Scientist: The target is the archaeal UPF0201 protein Mpt1_c12220: MVSVQITCPVYPSEDPEKVKDAILNIFPGASLETDDRWIRGEADTDKFYKLIRKQKILDSTRSMMFKGARGGRITLHLNKQVAVVGKISFTEPRTILGTITVTIECDDPEVLIDSIAPRTVDGEEV

The starting binder is a nanobody, numbered sequentially rather than by an antibody scheme: DVQLVESGGGLVQPGGSLRLSCAASESGSFKLIAAWYRQGPGEQRELVAVIRIADIINYADSVKGRFTISRDNAKNMVYLLMSNLRPEDTAVYYCNRSRREPWGQGTQVTVSS

Folding the sequences together gives this model.
Amino acid sequence: MVSVQITCPVYPSEDPEKVKDAILNIFPGASLETDDRWIRGEADTDKFYKLIRKQKILDSTRSMMFKGARGGRITLHLNKQVAVVGKISFTEPRTILGTITVTIECDDPEVLIDSIAPRTVDGEEV
Amino acid sequence: DVQLVESGGGLVQPGGSLRLSCAASESGSFKLIAAWYRQGPGEQRELVAVIRIADIINYADSVKGRFTISRDNAKNMVYLLMSNLRPEDTAVYYCNRSRREPWGQGTQVTVSS
Repeated sequence: MVSVQITCPVYPSEDPEKVKDAILNIFPGASLETDDRWIRGEADTDKFYKLIRKQKILDSTRSMMFKGARGGRITLHLNKQVAVVGKISFTEPRTILGTITVTIECDDPEVLIDSIAPRTVDGEEV
Repeated sequence: DVQLVESGGGLVQPGGSLRLSCAASESGSFKLIAAWYRQGPGEQRELVAVIRIADIINYADSVKGRFTISRDNAKNMVYLLMSNLRPEDTAVYYCNRSRREPWGQGTQVTVSS
């Protein structure tokens, strides 16, 4: 089974409801709770998988997933502002307003990456 | 190493149907991804069909509407139902999880009058 956790800080300048809405734009089924200026929860990634294809960012998603892979864990950082408009953009882990951090745990991360963000040749999935 | 055993190939007339099966030696092998590839004479191995996490399915343009991929994770099996077969579908068919070692022996499909 694949386990997906979301964490995202909420800074004093931010509206917590808008930050939750941004997360829900990408992970609409997520169960999110606010705890001490952090939003945390579990998610499914059905929409995330579809959005990376719609946005045609499979190659960059694949690169970021491999870069973020450590043992049985893959860590991704999504831009909070881009998520407000329902789009995915990968960002540095340290930003002024923090990131939507997505942690994916699975037994076989290479096979999972091939499933989520397949390699392409001449614009075709392989 | 996972062992992959393809079966169900044969000689069939144009317009005919075949159902290919693939067994993997390790439990859960097809849980995240299962795919069928084929290789015709003098050609490179090409992706035919794939079923991914969240049951996202893709087909090569040349087989859309004619082929159906499915899997049974409890039995550790993946299938390819091929309908309305054409001579250009003639190939050795392979299952895998992606384009990488190891490969099975494949199963020959020949479509000829």

How does it sit?

Colleague: Every structure and outcome here is a computational prediction, not an assay result. In CDR1, Leu32 lies against the target's helical Val111 and Leu112, while Ile33 touches target Ser115. CDR2 covers target Tyr49, and CDR3 reaches the target's acidic Glu110 and Asp114.

Scientist: Consider Leu32Met, Ala54Gly and Ile56Val, replacing that leucine and two residues on target Tyr49. Do they raise, lower or preserve binding?

Colleague: They lower predicted binding sharply, leaving no reliable pose. Trimming the cover over Tyr49 may contribute. The starting design remains the reference, our best so far.

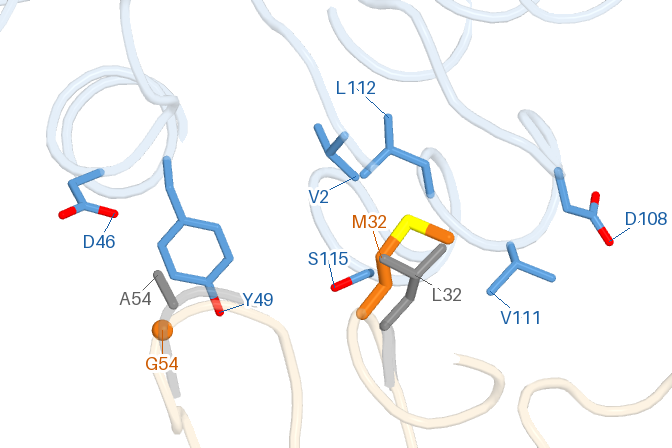
Leu32Met and Ala54Gly near target Tyr49, Val111 and Leu112, with old side chains gray, new ones orange and target residues blue. Each close-up shows one of several predicted models, with close polar atoms joined by dashes; only those that persist from model to model count as bonds in the text.

Scientist: Binder Arg52 pairs with target Glu125, and Ala54 touches target Tyr49. Does Arg52Ile with Ala54His weaken or strengthen the association?

Colleague: It weakens the modelled association greatly, and no convincing arrangement emerges. Losing the salt bridge is one possible cause.

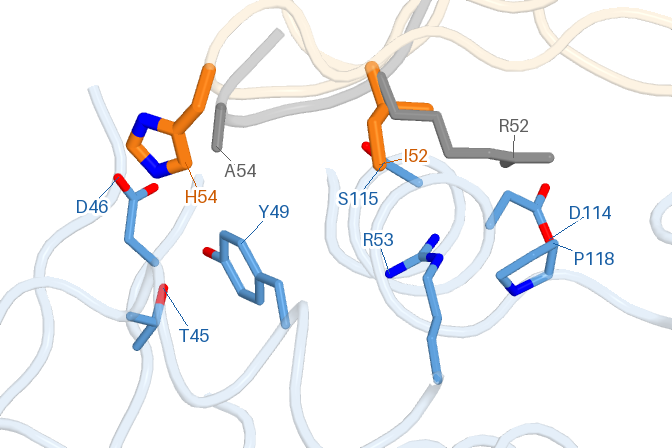
Arg52Ile and Ala54His, overlaid on the earlier pose near target Tyr49 and Asp114.

Scientist: Next come Leu32Phe on the helix, Ile53Met against target Val2 and Tyr49, and Ile56Tyr, also against Tyr49. Is this variant predicted to bind more strongly?

Colleague: No, it appears to bind more weakly. Its placement is uncertain, though the aromatic rings may crowd the interface.

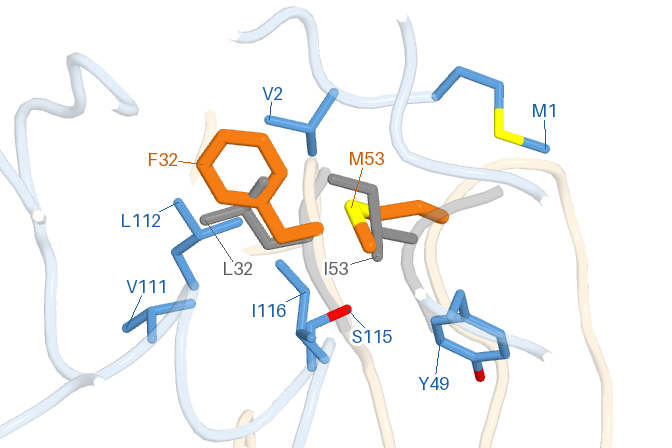
Ile53Met and Leu32Phe near target Val2, Tyr49 and Leu112.

Scientist: Binder Ile33 touches target Ser115. Should Ile33Arg go into affinity maturation?

Colleague: Yes, it boosts predicted binding greatly and becomes the reference. Arginine lies along target Asp114 and Ser115 and forms a salt bridge with Glu125. Its reach and charge probably suit this acidic patch.

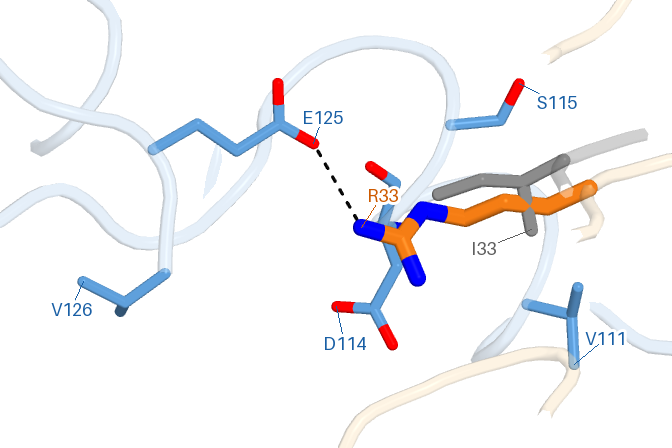
Ile33Arg beside target Asp114, Ser115 and Glu125.

Scientist: Leu32 now also touches target Asp108, while Arg52 hydrogen-bonds to target Tyr49 and still pairs with Glu125. Do Leu32Phe and Arg52Tyr impair binding?

Colleague: Yes, predicted binding is severely impaired, with no dependable pose. Added bulk or lost charge could be responsible.

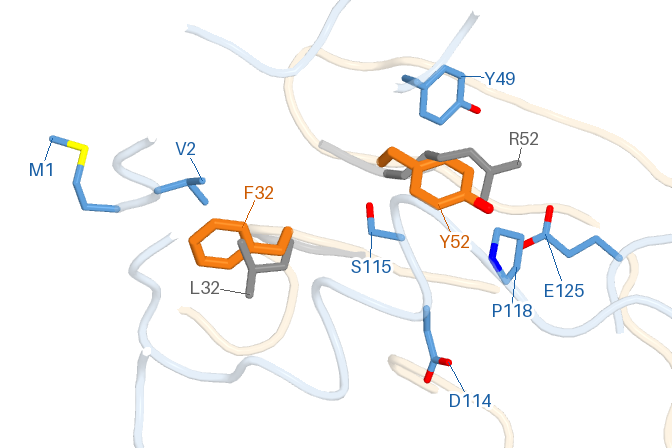
Arg52Tyr and Leu32Phe, overlaid on the earlier pose near target Val2, Tyr49 and Glu125.

Scientist: Leu32Arg changes the same helix contact, and Arg99His a residue grazing target Val126. Tell me whether the variant gains or loses affinity.

Colleague: It loses much of its predicted affinity and cannot be placed reliably. A charge probably sits poorly against target Val111 and Leu112.

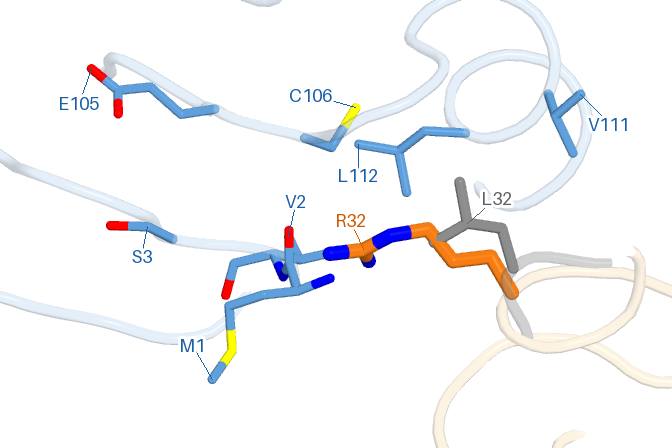
Leu32Arg, overlaid on the earlier pose near target Val111 and Leu112.

Scientist: Consider Leu32Tyr and Arg33Tyr along that helix, plus Ser98Leu, where serine hydrogen-bonds to target Asp114. Is binding raised, lowered or preserved?

Colleague: Greatly lowered in the prediction, without a settled pose. Removing polar partners for the target's acids may contribute.

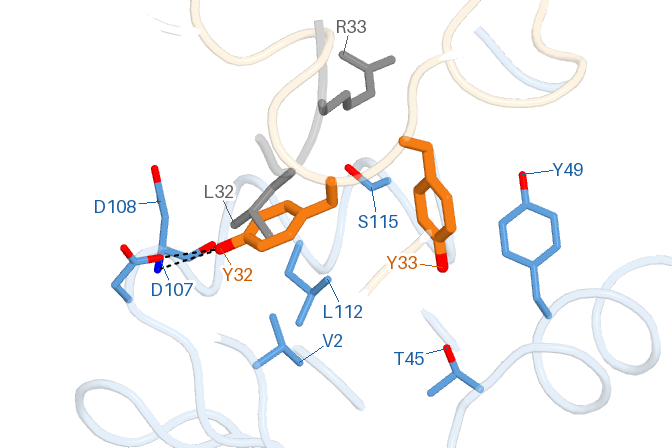
Leu32Tyr and Arg33Tyr near target Asp108, Leu112 and Ser115.

Scientist: Arg33 meets target Asp114, Ser115 and Glu125. Does Arg33Lys alone weaken or strengthen the association?

Colleague: It weakens the computed association greatly. Lysine only brushes the helix and misses the salt bridge, suggesting that arginine's length and flat guanidinium group matter beyond its charge.

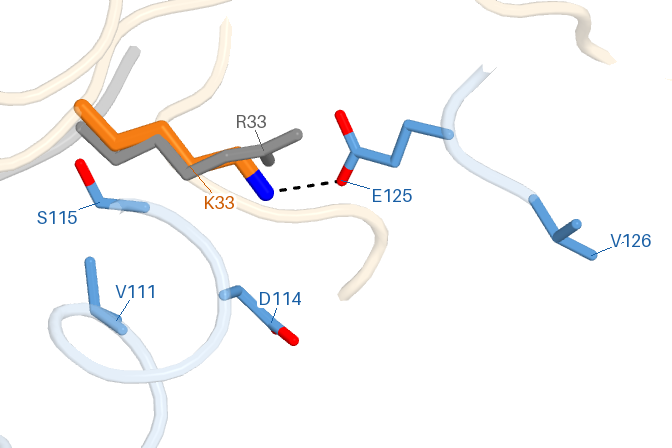
Arg33Lys beside target Asp114, Ser115 and Glu125.

Scientist: Binder Arg100 now pairs with target Asp108 and Glu110. Is Arg100Lys predicted to bind more strongly?

Colleague: No, it appears comparable, so the reference keeps arginine. Lysine retains the Glu110 salt bridge, which may be enough here.

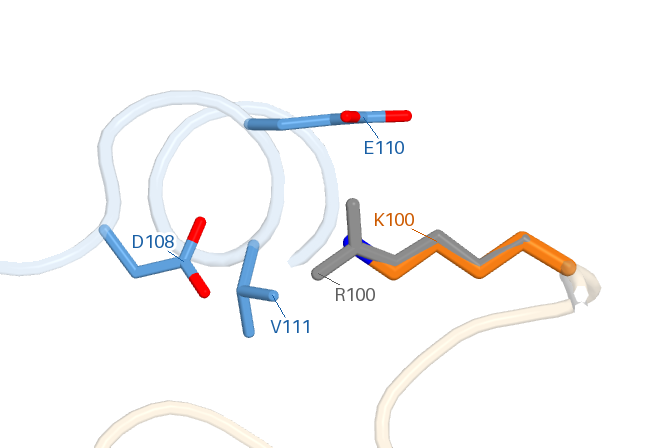
Arg100Lys near target Asp108 and Glu110.

Scientist: This round combines Leu32Lys on the helix with Val50Lys and Arg52Glu. The valine grazes target Glu125, the arginine's partner. Should they go forward?

Colleague: No, they badly undermine predicted binding, and the pose is unresolved. Glutamate could repel Glu125, while lysine at 32 puts charge on a hydrophobic patch.

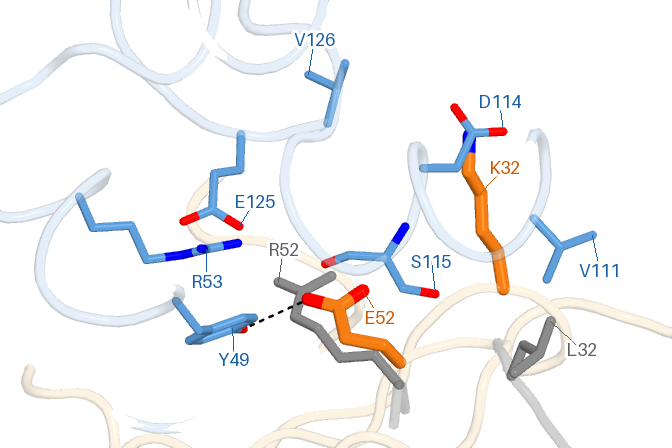
Arg52Glu and Leu32Lys near target Tyr49, Val111 and Glu125.

Scientist: Binder Lys31 has no lasting contact, and Arg99 just brushes target Val126. Do Lys31Ile and Arg99Tyr impair binding?

Colleague: No, they improve predicted binding, and both enter the reference. Tyr99 nestles among target Arg62, Asp114, Pro118, Arg119 and Val126. It hydrogen-bonds to the backbones of Arg119 and Val126, and its own backbone bonds to Asp114. Ile31 finds no steady partner, so the contacts point toward tyrosine, although neither mutation is tested alone.

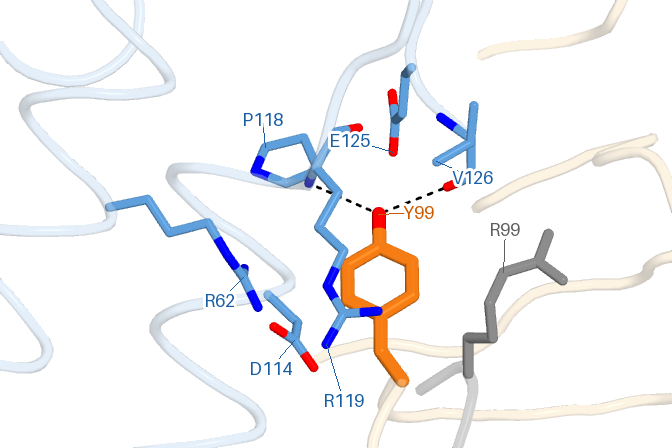
Arg99Tyr among target Arg62, Pro118, Arg119 and Val126.

Scientist: Binder Ile53 now rests on target Leu112 and Ile116, its backbone bonded to Ser115. Does Ile53Ser gain or lose affinity?

Colleague: It loses heavily in predicted affinity, with no trustworthy pose. Serine is probably too small and polar for those hydrophobic neighbors.

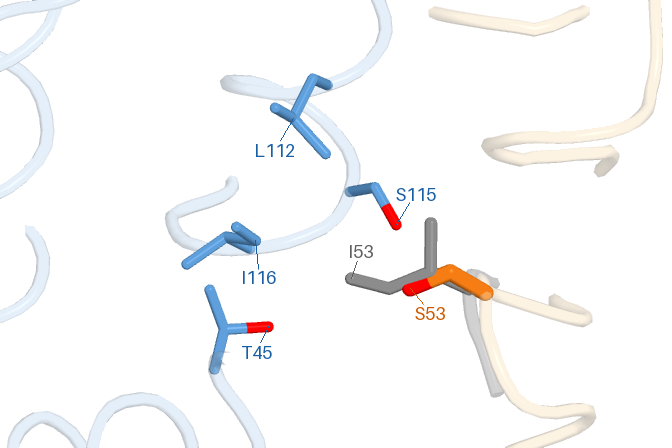
Ile53Ser, overlaid on the earlier pose near target Leu112 and Ile116.

Scientist: Consider Ile31Arg, at that partnerless position, and Arg97His, where arginine pairs with target Asp108. Do they raise, lower or preserve binding?

Colleague: They lower computed binding sharply. Arg31 and His97 merely skim target Met1 and Val111, respectively, and binder Tyr99 loses its hydrogen bonds. The Asp108 salt bridge may help position CDR3.

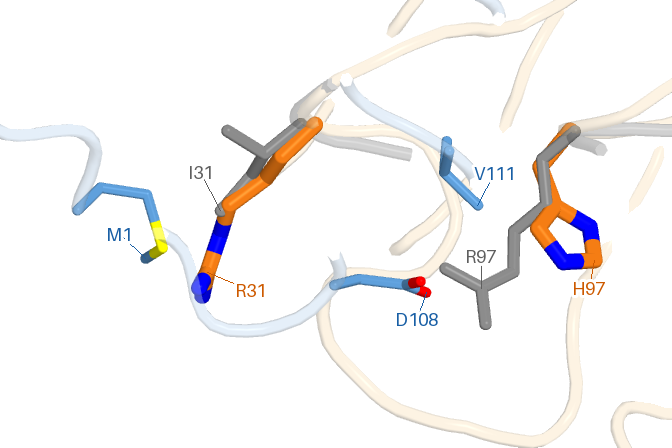
Arg97His and Ile31Arg near target Met1, Asp108 and Val111.

Scientist: Now Ile31Arg comes with Ile53Val and Glu101Asp. Of the old residues, only Ile53 steadily touches the target, around Leu112 and Ile116. Is the association weakened or strengthened?

Colleague: Strengthened in the prediction, and all three join the reference. Arg31 lies against target Met1 and pairs with Asp107. Val53 keeps target Leu112 and the Ser115 bond, while Asp101 has no steady contact. The new salt bridge may help, but no mutation is isolated. This also casts suspicion on Arg97His in the previous round.

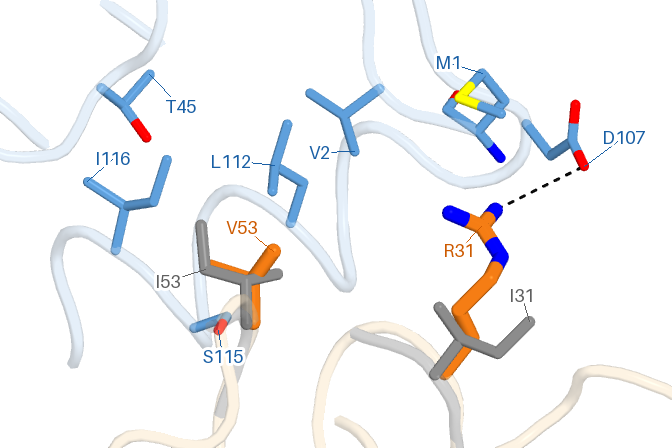
Ile53Val and Ile31Arg near target Met1, Asp107 and Leu112.

Scientist: In this reference, Arg33 rests on target Asp114 and Ser115 without the Glu125 bridge. Is Arg33His predicted to bind more strongly?

Colleague: No, far more weakly. Histidine keeps both contacts, but binder Tyr99 loses packing against target Arg62, Asp114 and Pro118. Arginine may therefore support the neighboring loop.

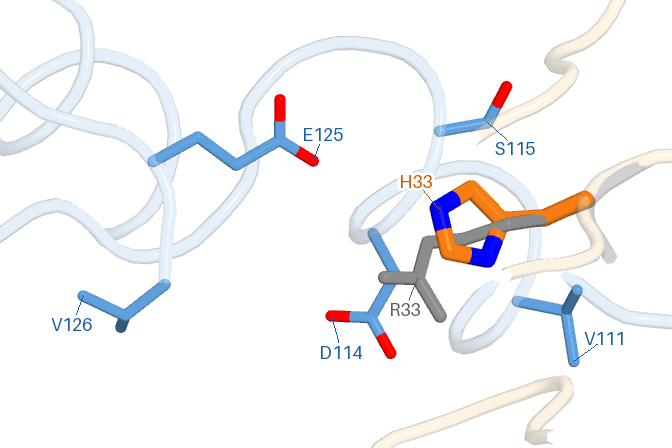
Arg33His beside target Asp114 and Ser115.

Scientist: Leu32Val and Arg33Glu alter the helix contacts, and Arg100Lys alters the partner of target Glu110. Should they go into affinity maturation?

Colleague: No, expected binding falls steeply, with no clear pose. Since Arg100Lys alone appears neutral in an earlier round, I suspect the other two, particularly glutamate beside target Asp114.

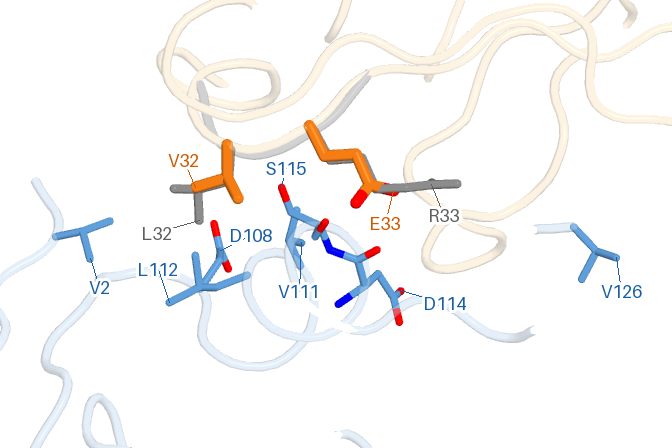
Leu32Val and Arg33Glu, overlaid on the earlier pose near target Leu112 and Asp114.

Scientist: Arg100 both leans on and pairs with target Glu110. Does Arg100Leu impair binding?

Colleague: Yes, modelled binding is severely impaired. Leucine only grazes target Phe66 and Asp114, and binder Tyr99 again loses packing. Given that lysine is tolerated, positive charge seems to be the requirement.

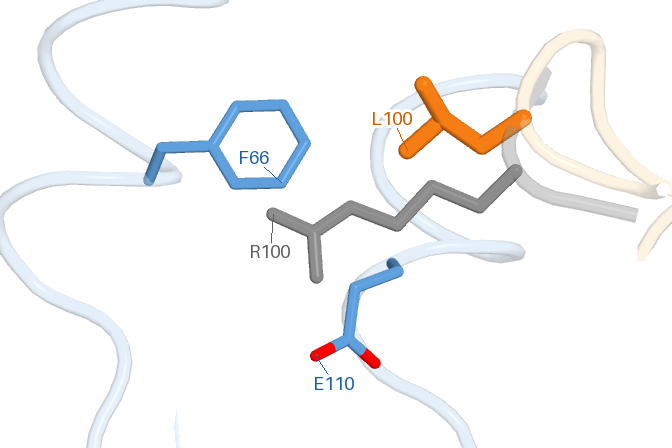
Arg100Leu near target Phe66 and Glu110.

Scientist: Arg31 pairs with target Asp107, Leu32 covers the helix, and Tyr99 fills the site around target Pro118. Tell me whether Arg31Gly, Leu32Ala and Tyr99Phe together gain or lose affinity.

Colleague: They lose a great deal of predicted affinity. Gly31 has no steady contact, Ala32 loses target Asp108, and Phe99 keeps only its backbone bond to target Asp114. Tyrosine's hydroxyl may anchor the ring, though all three mutations could contribute.

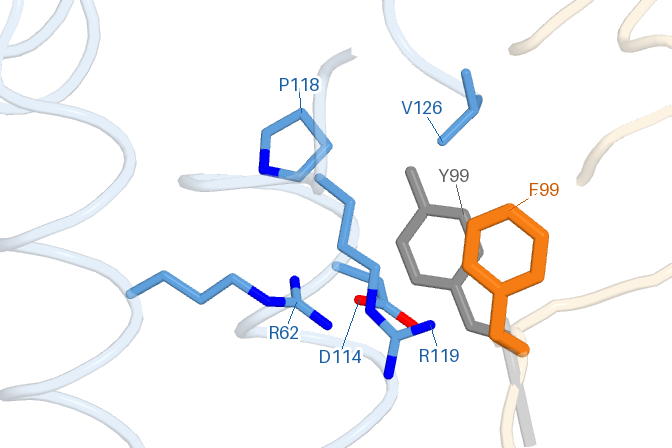
Tyr99Phe among target Asp114, Pro118, Arg119 and Val126.

Scientist: Which design is best overall?

Colleague: The reference carrying Lys31Arg, Ile33Arg, Ile53Val, Arg99Tyr and Glu101Asp. It is predicted to bind far better than the start, with a confidently modelled interface: DVQLVESGGGLVQPGGSLRLSCAASESGSFRLRAAWYRQGPGEQRELVAVIRVADIINYADSVKGRFTISRDNAKNMVYLLMSNLRPEDTAVYYCNRSYRDPWGQGTQVTVSS

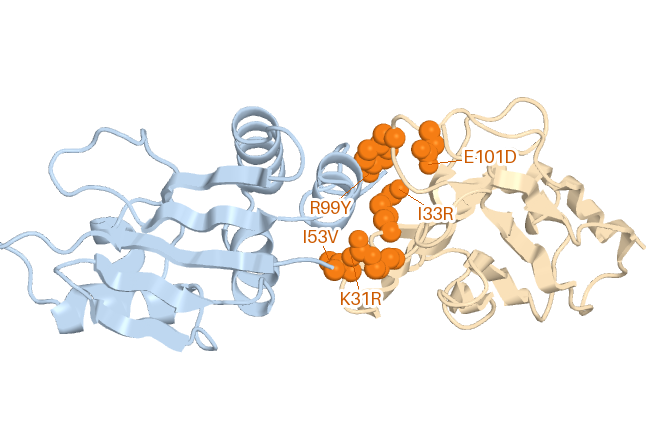
The final complex, with the target pale blue, the binder pale orange and side chains that differ from the start as orange spheres.

Scientist: What does this target want from a binder?

Colleague: The predictions favor hydrophobic contact on the target helix, surrounded by positive residues facing its acids. Binder Leu32 and valine or isoleucine at 53 cover target Leu112, and both backbones bond to Ser115. Position 33 favors arginine over isoleucine, lysine or histidine, whereas 100 accepts arginine or lysine opposite target Glu110.

On evidence from combined mutations, they also favor Tyr99 for packing and hydrogen bonds near the target's C terminus, Arg52 facing target Glu125, Arg31 facing target Asp107, and keeping binder Arg97. They disfavor serine at 53, leucine at 100 and probably acids at 33 or 52. Every variant replacing Leu32 fares worse, although each carries other mutations, so leucine is the safest choice there.